# Fitting a helical minibinder to a Fusarium HeLo domain protein

The binder covers a mostly helical surface near the target's N-terminus, where nonpolar side chains lie among charged and polar ones. The target is a prion-inhibition and propagation HeLo domain-containing protein from Fusarium, and the binder is a three-helix design of 65 residues.

Target sequence: MCDELVQCIFVASVFGLDEKFKQATRVAIMRSTGPIDILGLPMRPDIVDKIEQKRQNLLEDLIAQLNAVLDNLYSDRSCRVLACRLMTLGALTQQMKNTNLHSPRPARPFRNQSLSSALEAVRHFDSPSLYLPSEDISHYSFDQFDSSFQGSKEDVWVLQKDPLSSSRRKKKDRGLFEAEDDEQLNKTPKRLTFHCCRLQAHLEPVIDLLEAKVFTLDIGGP

Starting binder: SEEDEEEMIALLKQFVKLIENDDDFFQRFIQGEDDDDFSEEERALVRFLQSLLSFLVRFIERRRR

In silico complex, binder last:
Amino acid sequence: MCDELVQCIFVASVFGLDEKFKQATRVAIMRSTGPIDILGLPMRPDIVDKIEQKRQNLLEDLIAQLNAVLDNLYSDRSCRVLACRLMTLGALTQQMKNTNLHSPRPARPFRNQSLSSALEAVRHFDSPSLYLPSEDISHYSFDQFDSSFQGSKEDVWVLQKDPLSSSRRKKKDRGLFEAEDDEQLNKTPKRLTFHCCRLQAHLEPVIDLLEAKVFTLDIGGP
Amino acid sequence: SEEDEEEMIALLKQFVKLIENDDDFFQRFIQGEDDDDFSEEERALVRFLQSLLSFLVRFIERRRR
């Protein structure tokens, strides 16, 4: 959050530059981590309050949307393969906690949290590595939402061998990856196309929604 | 002095026109990074920004009477 941004908000408010005021205040809403520092400028307090209120409202909406994704992953509607759902839920929960978005659930006034840093963190959440038996995949309908991956239709998909899941040496391990075979791992392009559990497929709509809300913001004024 | 005030008003108008009409400058300015792509004229206005803002504040305070 830079001094130049605050200075621009002030100048735009004084000179009635409505479009520049809108653009600058949207950036302030995205980047601030609390009430903006007015730098000793005689800025109207309602501008500061509106920016802070919009920041908190958008952060609350982001947190609510992320928790809705968590709730959806508890159900078999998201994916009928239990191991896939559980791994996705675990990956999301752990990455949310590591980025201060979960456990505890962030609450108002969201001290030291910006919408931009939260969205950036969410963009970088990784899917778990998934190695599913082909038989389990063949019983689930392919996600029609993901049928648009035209660029990944090639017959050759690389499934990296997980050293832990190649545990044919672990005879007591009854995990969902027990049926893995080294030769089948090297020949898995079409089996991977039946596995539609990508974490970012759940998160991209959340990110897009929040960004669209910011791009339409008008706090009113100057 | 009256001539000094007119000069500061002219510089303020120039800065306002710049941020209003040059979206690329405006976006780079609100990002807060020093940018070697700024022209010398743009850098001159940025360097004087504190003085322009101080004048603007005093100008506003006079008009409150």

Nothing here is tested at the bench: every structure and every effect on binding comes from a model. Each round edits the parent, meaning the best design so far.

## Round 1

Problem: Binder E20 touches target L17, F26 lies against target C8, K20 and Q23, and L56 meets target F10, V14 and F15. What do E20N, F26H and L56K do?

Solution: They are predicted to weaken binding severely and are dropped. The model finds no reliable placement. Making two hydrophobic interface residues polar or charged probably hurts, though no edit is tested alone.

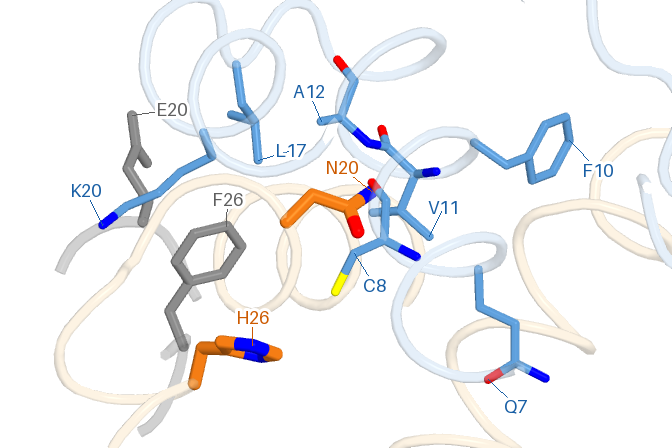
F26H and E20N overlaid on the parent's pose near target C8, L17 and K20, with old side chains gray, new ones orange and target residues blue. The close-ups each come from a single predicted structure, whose polar contacts are dashed; only those that persist from model to model count as bonds in the text.

## Round 2

Problem: On the binder's second helix, F29 rests on target E4 and C8, while Q31 hydrogen-bonds to target R31. How do F29H and Q31E fare?

Solution: Predicted affinity is far lower, so the parent stays. The binding geometry becomes uncertain. Glutamate should complement arginine, making the more polar ring at 29 the likelier culprit.

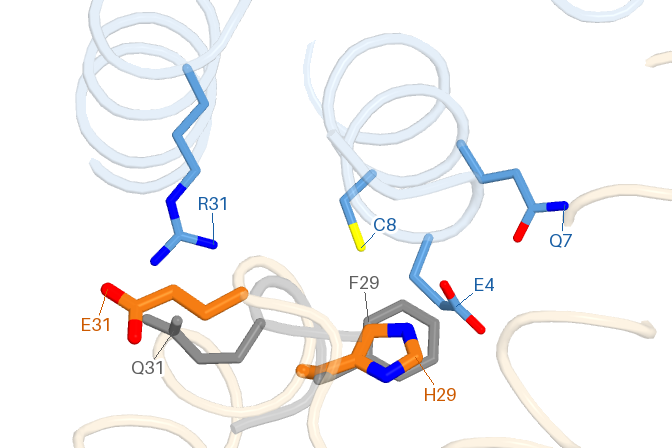
F29H and Q31E with target E4, C8 and R31.

## Round 3

Problem: In the binder's first helix, V16 touches target F15 and L17, and E20 shares L17. What follows from V16M and E20I?

Solution: The variant is much less likely to bind, by the model, and is discarded. No dependable pose emerges to explain why. Nonpolar replacements beside a nonpolar patch are not automatically helpful.

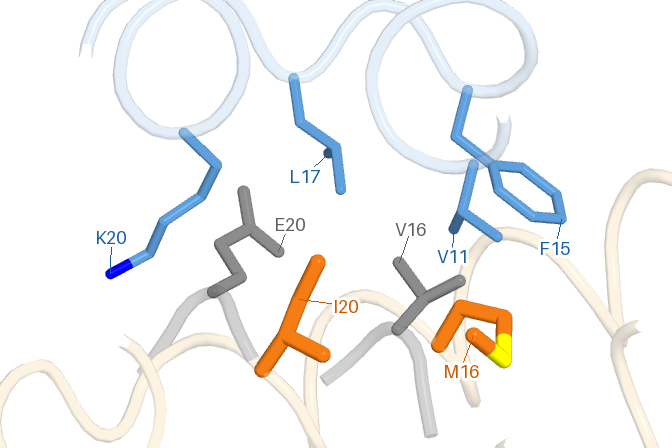
V16M and E20I near target F15 and L17.

## Round 4

Problem: Binder V16 and E20 meet target L17, V16 also reaches F15, and F26 covers target C8, K20 and Q23. What about V16W, E20I and F26D?

Solution: The set is computed to be highly unfavorable and is not kept. The binder has no convincing position. Tryptophan may crowd the interface, while aspartate puts a charge where a broad ring sat.

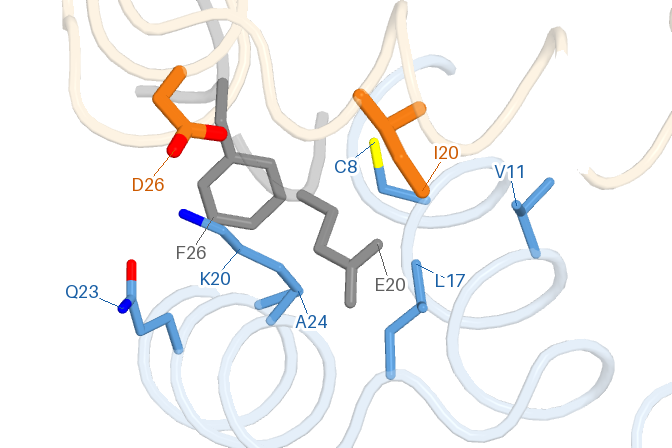
E20I and F26D overlaid on the parent's pose, near target C8, L17, K20 and Q23.

## Round 5

Problem: Binder Q50, on the third helix, makes no lasting contact with the target. What does Q50R do?

Solution: It is predicted to strengthen binding and becomes the parent. R50 lies against target E4 and forms a salt bridge, so its reach and positive charge probably explain the gain. The pose also shifts: binder I19 leaves target L17 for K20, adding a backbone hydrogen bond, and binder M8 meets target F15.

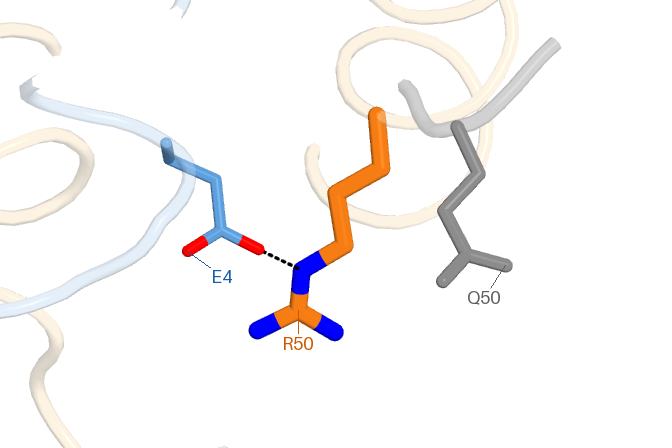
Q50R and target E4, with the old binder overlaid on the new pose.

## Round 6

Problem: Binder Q27 now only grazes target Q23 and V27, while I30 sits among target L5, C8, A24 and V27. What comes of Q27E and I30L?

Solution: Predicted affinity is higher, and both edits carry forward. E27 hydrogen-bonds to target Q23, and L30 adds Q23 to the isoleucine's neighbors, although binder F29 loses target C8. Either the hydrogen bond or leucine's different branching could be responsible.

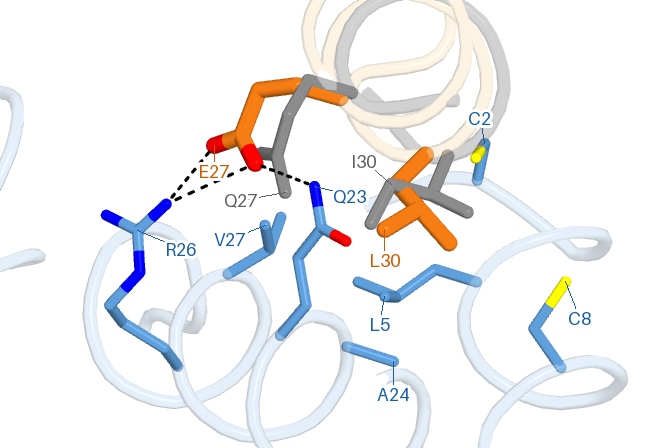
I30L and Q27E with target L5, C8, Q23, A24 and V27.

## Round 7

Problem: Binder Q31 hydrogen-bonds to target R31, L56 touches target V11, and I60 contacts target F10, V11, V14 and F15. How does the design respond to Q31E, L56V and I60A?

Solution: The trio is predicted to boost binding and forms the next parent. E31 rests against target R31 without the hydrogen bond, and V56 and A60 keep their predecessors' partners. Binder F59 gains target F15, and binder E61 gains target F10. Smaller side chains may let the third helix settle closer, though the credit cannot be divided.

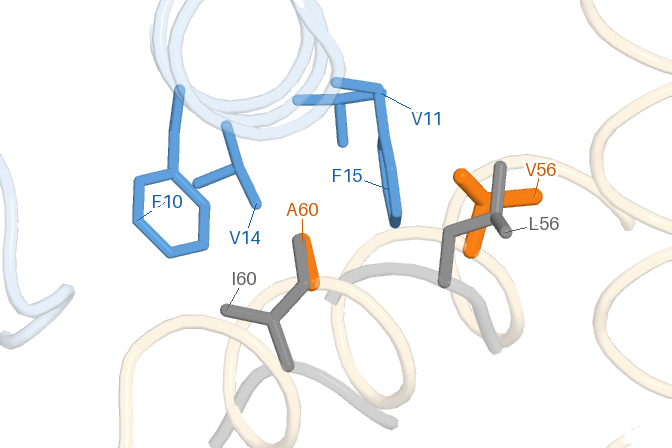
I60A and L56V against target F10, V11, V14 and F15.

## Round 8

Problem: Binder V16 touches target L17, and V56 touches target V11. What happens with V16A and V56E?

Solution: The pair is predicted to diminish binding greatly, leaving the parent in place. The model cannot position the binder reliably. Alanine may fall short of target L17, and glutamate's charge probably suits V11 poorly.

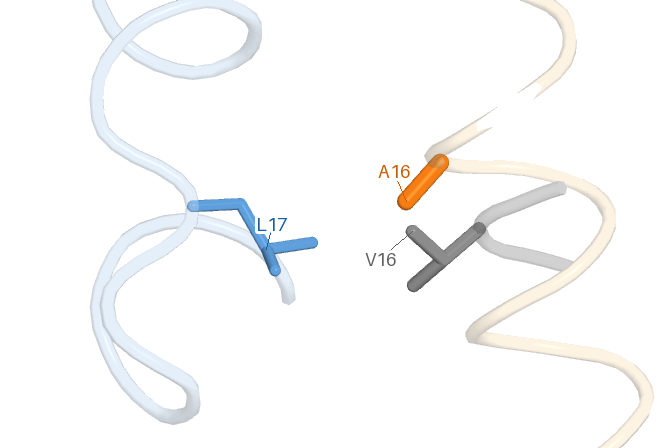
V16A near target L17, overlaid on the parent's pose.

## Round 9

Problem: Binder A60 faces target F10, V11, V14 and F15. What is the effect of A60M?

Solution: This single edit is computed to be strongly unfavorable and is set aside. M60 loses target V11, and binder F59 loses target F15. The longer side chain probably props the helix away from the surface, despite being nonpolar.

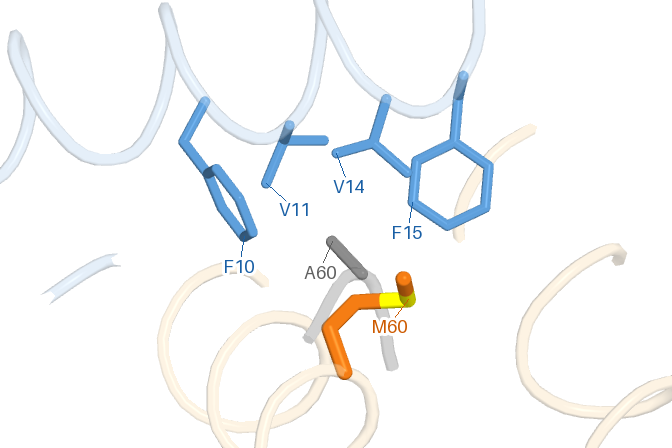
A60M with target F10, V11, V14 and F15.

## Round 10

Problem: Binder F26 lies on target C8, K20 and Q23, and F59 on target F15. Where do F26L and F59Q lead?

Solution: Predicted affinity is much lower, and neither edit is retained. No trustworthy pose remains. Both edits remove aromatic rings, whose broad faces may cover these sites better than leucine or glutamine can.

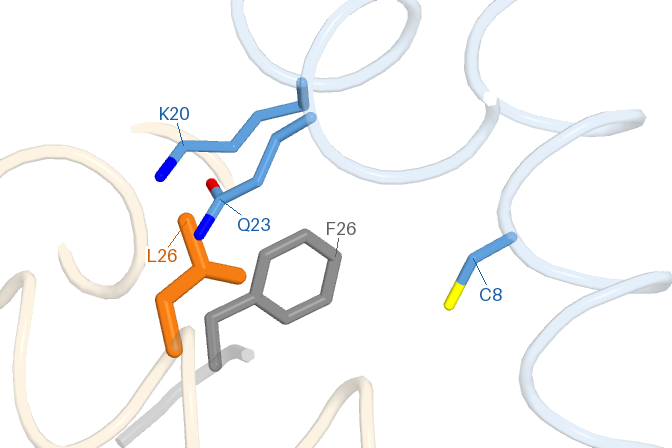
F26L overlaid on the parent's pose beside target C8, K20 and Q23.

## Round 11

Problem: Binder E27 touches target V27, and E61 meets target F10, L41 and P42. Binder R64 contacts target F10, P42 and the similarly charged R44, and hydrogen-bonds to P42's backbone. What do E27L, E61V and R64E change?

Solution: Predicted affinity is about the same, so the parent stands. L27 only brushes the target, V61 loses target L41, and E64 lies on target F10, V14 and P42. Relief of the repulsion with R44 may offset the lost hydrogen bond.

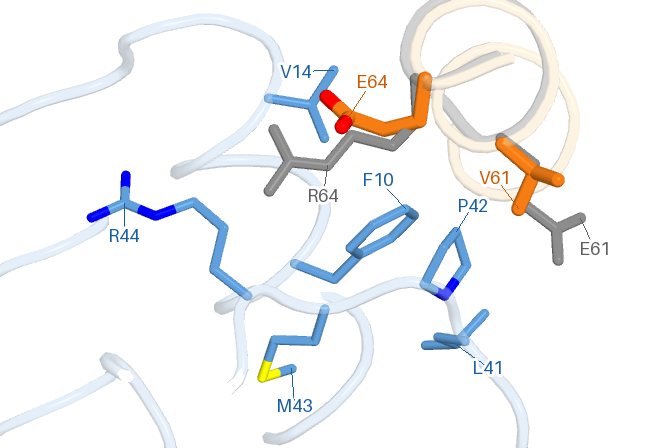
R64E and E61V near target F10, V14, L41, P42 and R44.

## Round 12

Problem: Binder A60 sits against target F10, V11, V14 and F15, while the terminal R65 skims target P42. How do A60I and R65L turn out?

Solution: The design is far less likely to bind, by the model, and is abandoned. I60 keeps only target F10 and F15, and L65 has no stable partner. Binder F59 loses target F15, as it does with A60M, suggesting bulk at 60 is the main cost.

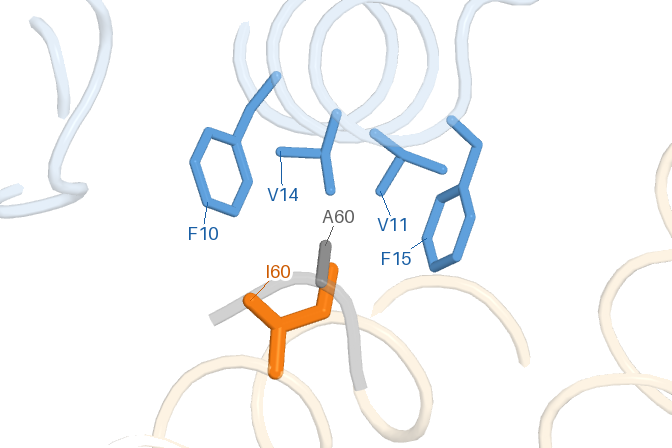
A60I beside target F10, V11, V14 and F15.

## Round 13

Problem: Binder E27 touches target V27, L53 lies on target E4, Q7 and C8, and E61 meets target F10, L41 and P42. What results from E27L, L53P and E61Q?

Solution: They are predicted to weaken binding sharply and go no further. The pose shifts, P53 meets target Q7, L39 and L41, and neither L27 nor Q61 holds a contact. Proline is the leading suspect because it disrupts helical hydrogen bonding.

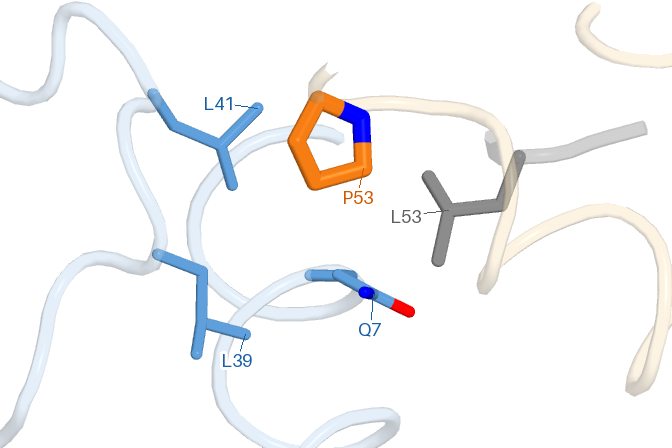
L53P with target Q7, L39 and L41, the old binder overlaid on the new pose.

## Round 14

Problem: Binder R50 forms a salt bridge with target E4, and R64 lies by target F10, P42 and R44. What do R50N and R64D bring?

Solution: Together they are computed to be very unfavorable, and the parent is unchanged. The binder's placement becomes unreliable. Short, neutral asparagine cannot make the salt bridge, which probably matters, and aspartate may add to the loss.

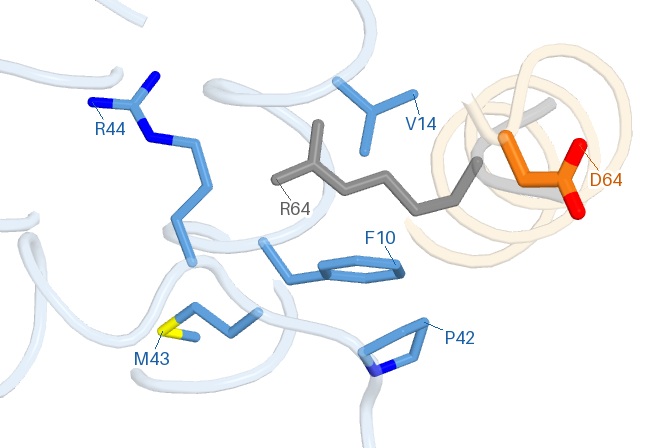
R64D overlaid on the parent's pose near target F10, P42 and R44.

## Round 15

Problem: Binder I19 rests on target K20 and shares a backbone hydrogen bond with it, while R64 contacts target F10, P42 and R44. How do I19E and R64Y compare with the parent?

Solution: Predicted affinity drops a long way, so both are rejected. Binder E19 forms a salt bridge with target K20 but approaches the target's own E19, and binder D23 loses its bridge to K20. Y64 adds target V14 but gives up the hydrogen bond to P42. Repulsion and displaced partners may outweigh the new contacts.

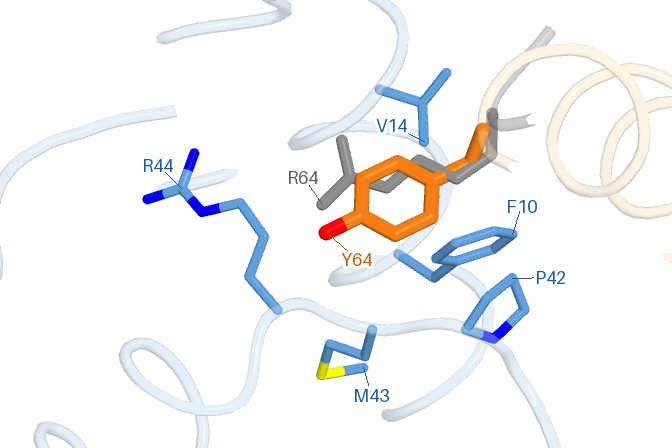
R64Y with target F10, V14, P42 and R44.

## Round 16

Problem: Binder V57 sits against target Q7 and V11. What does V57H do?

Solution: It is predicted to diminish binding greatly and is not adopted. H57 hydrogen-bonds to target Q7 and the backbone of L39, and touches L39 and L41. However, binder positions 56 and 57 both lose target V11, and F59 loses target F15. The new bonds apparently cannot repay the lost nonpolar fit.

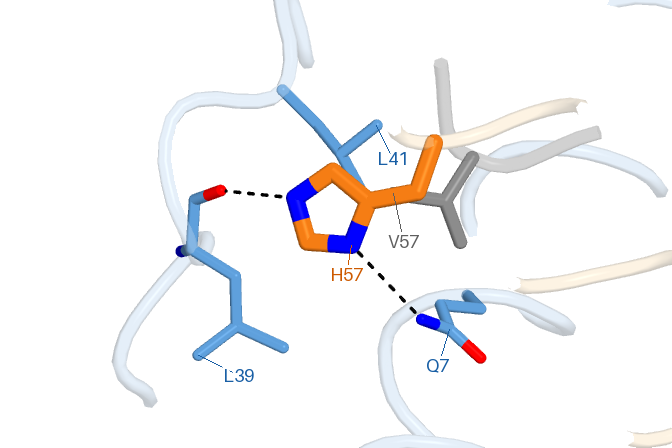
V57H with target Q7, L39 and L41, the old binder overlaid on the new pose.

## The final design

The best design comes from round 7 and carries Q27E, I30L, Q31E, Q50R, L56V and I60A. Its predicted affinity is far higher than the starting binder's, and the model is confident in its interface.

Final binder: SEEDEEEMIALLKQFVKLIENDDDFFERFLEGEDDDDFSEEERALVRFLRSLLSFVVRFAERRRR

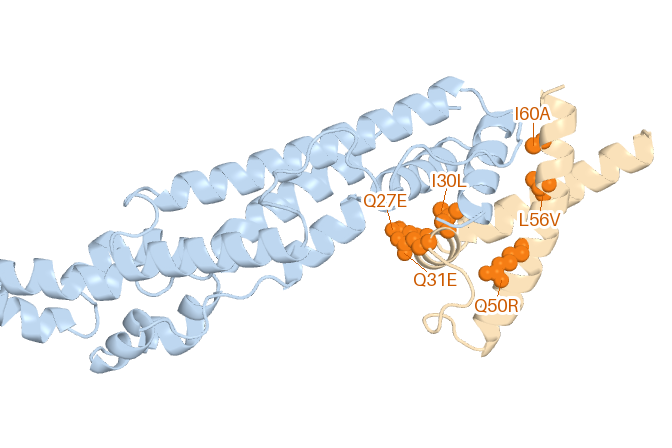
The whole final complex, with the target pale blue, the binder pale orange and side chains that differ from the start as orange spheres.

## What this target wants

The predictions favor compact nonpolar side chains against target F10, V11, V14 and F15: valine at binder positions 56 and 57, and alanine at 60. They also favor arginine at 50, paired with target E4.

The best models keep binder F26, L30 and L53 around target C8, F29 by target E4, V16 on target L17, F59 on target F15, and I19 and D23 at target K20. Support for these is less direct, since none is changed alone. Binder positions 27, 61 and 64 appear more tolerant.

The predictions argue against bulk at binder position 60 and histidine at 57. More tentatively, they disfavor charge at 56, proline in the third helix, an acid beside target E19, and loss of the interface's aromatic rings.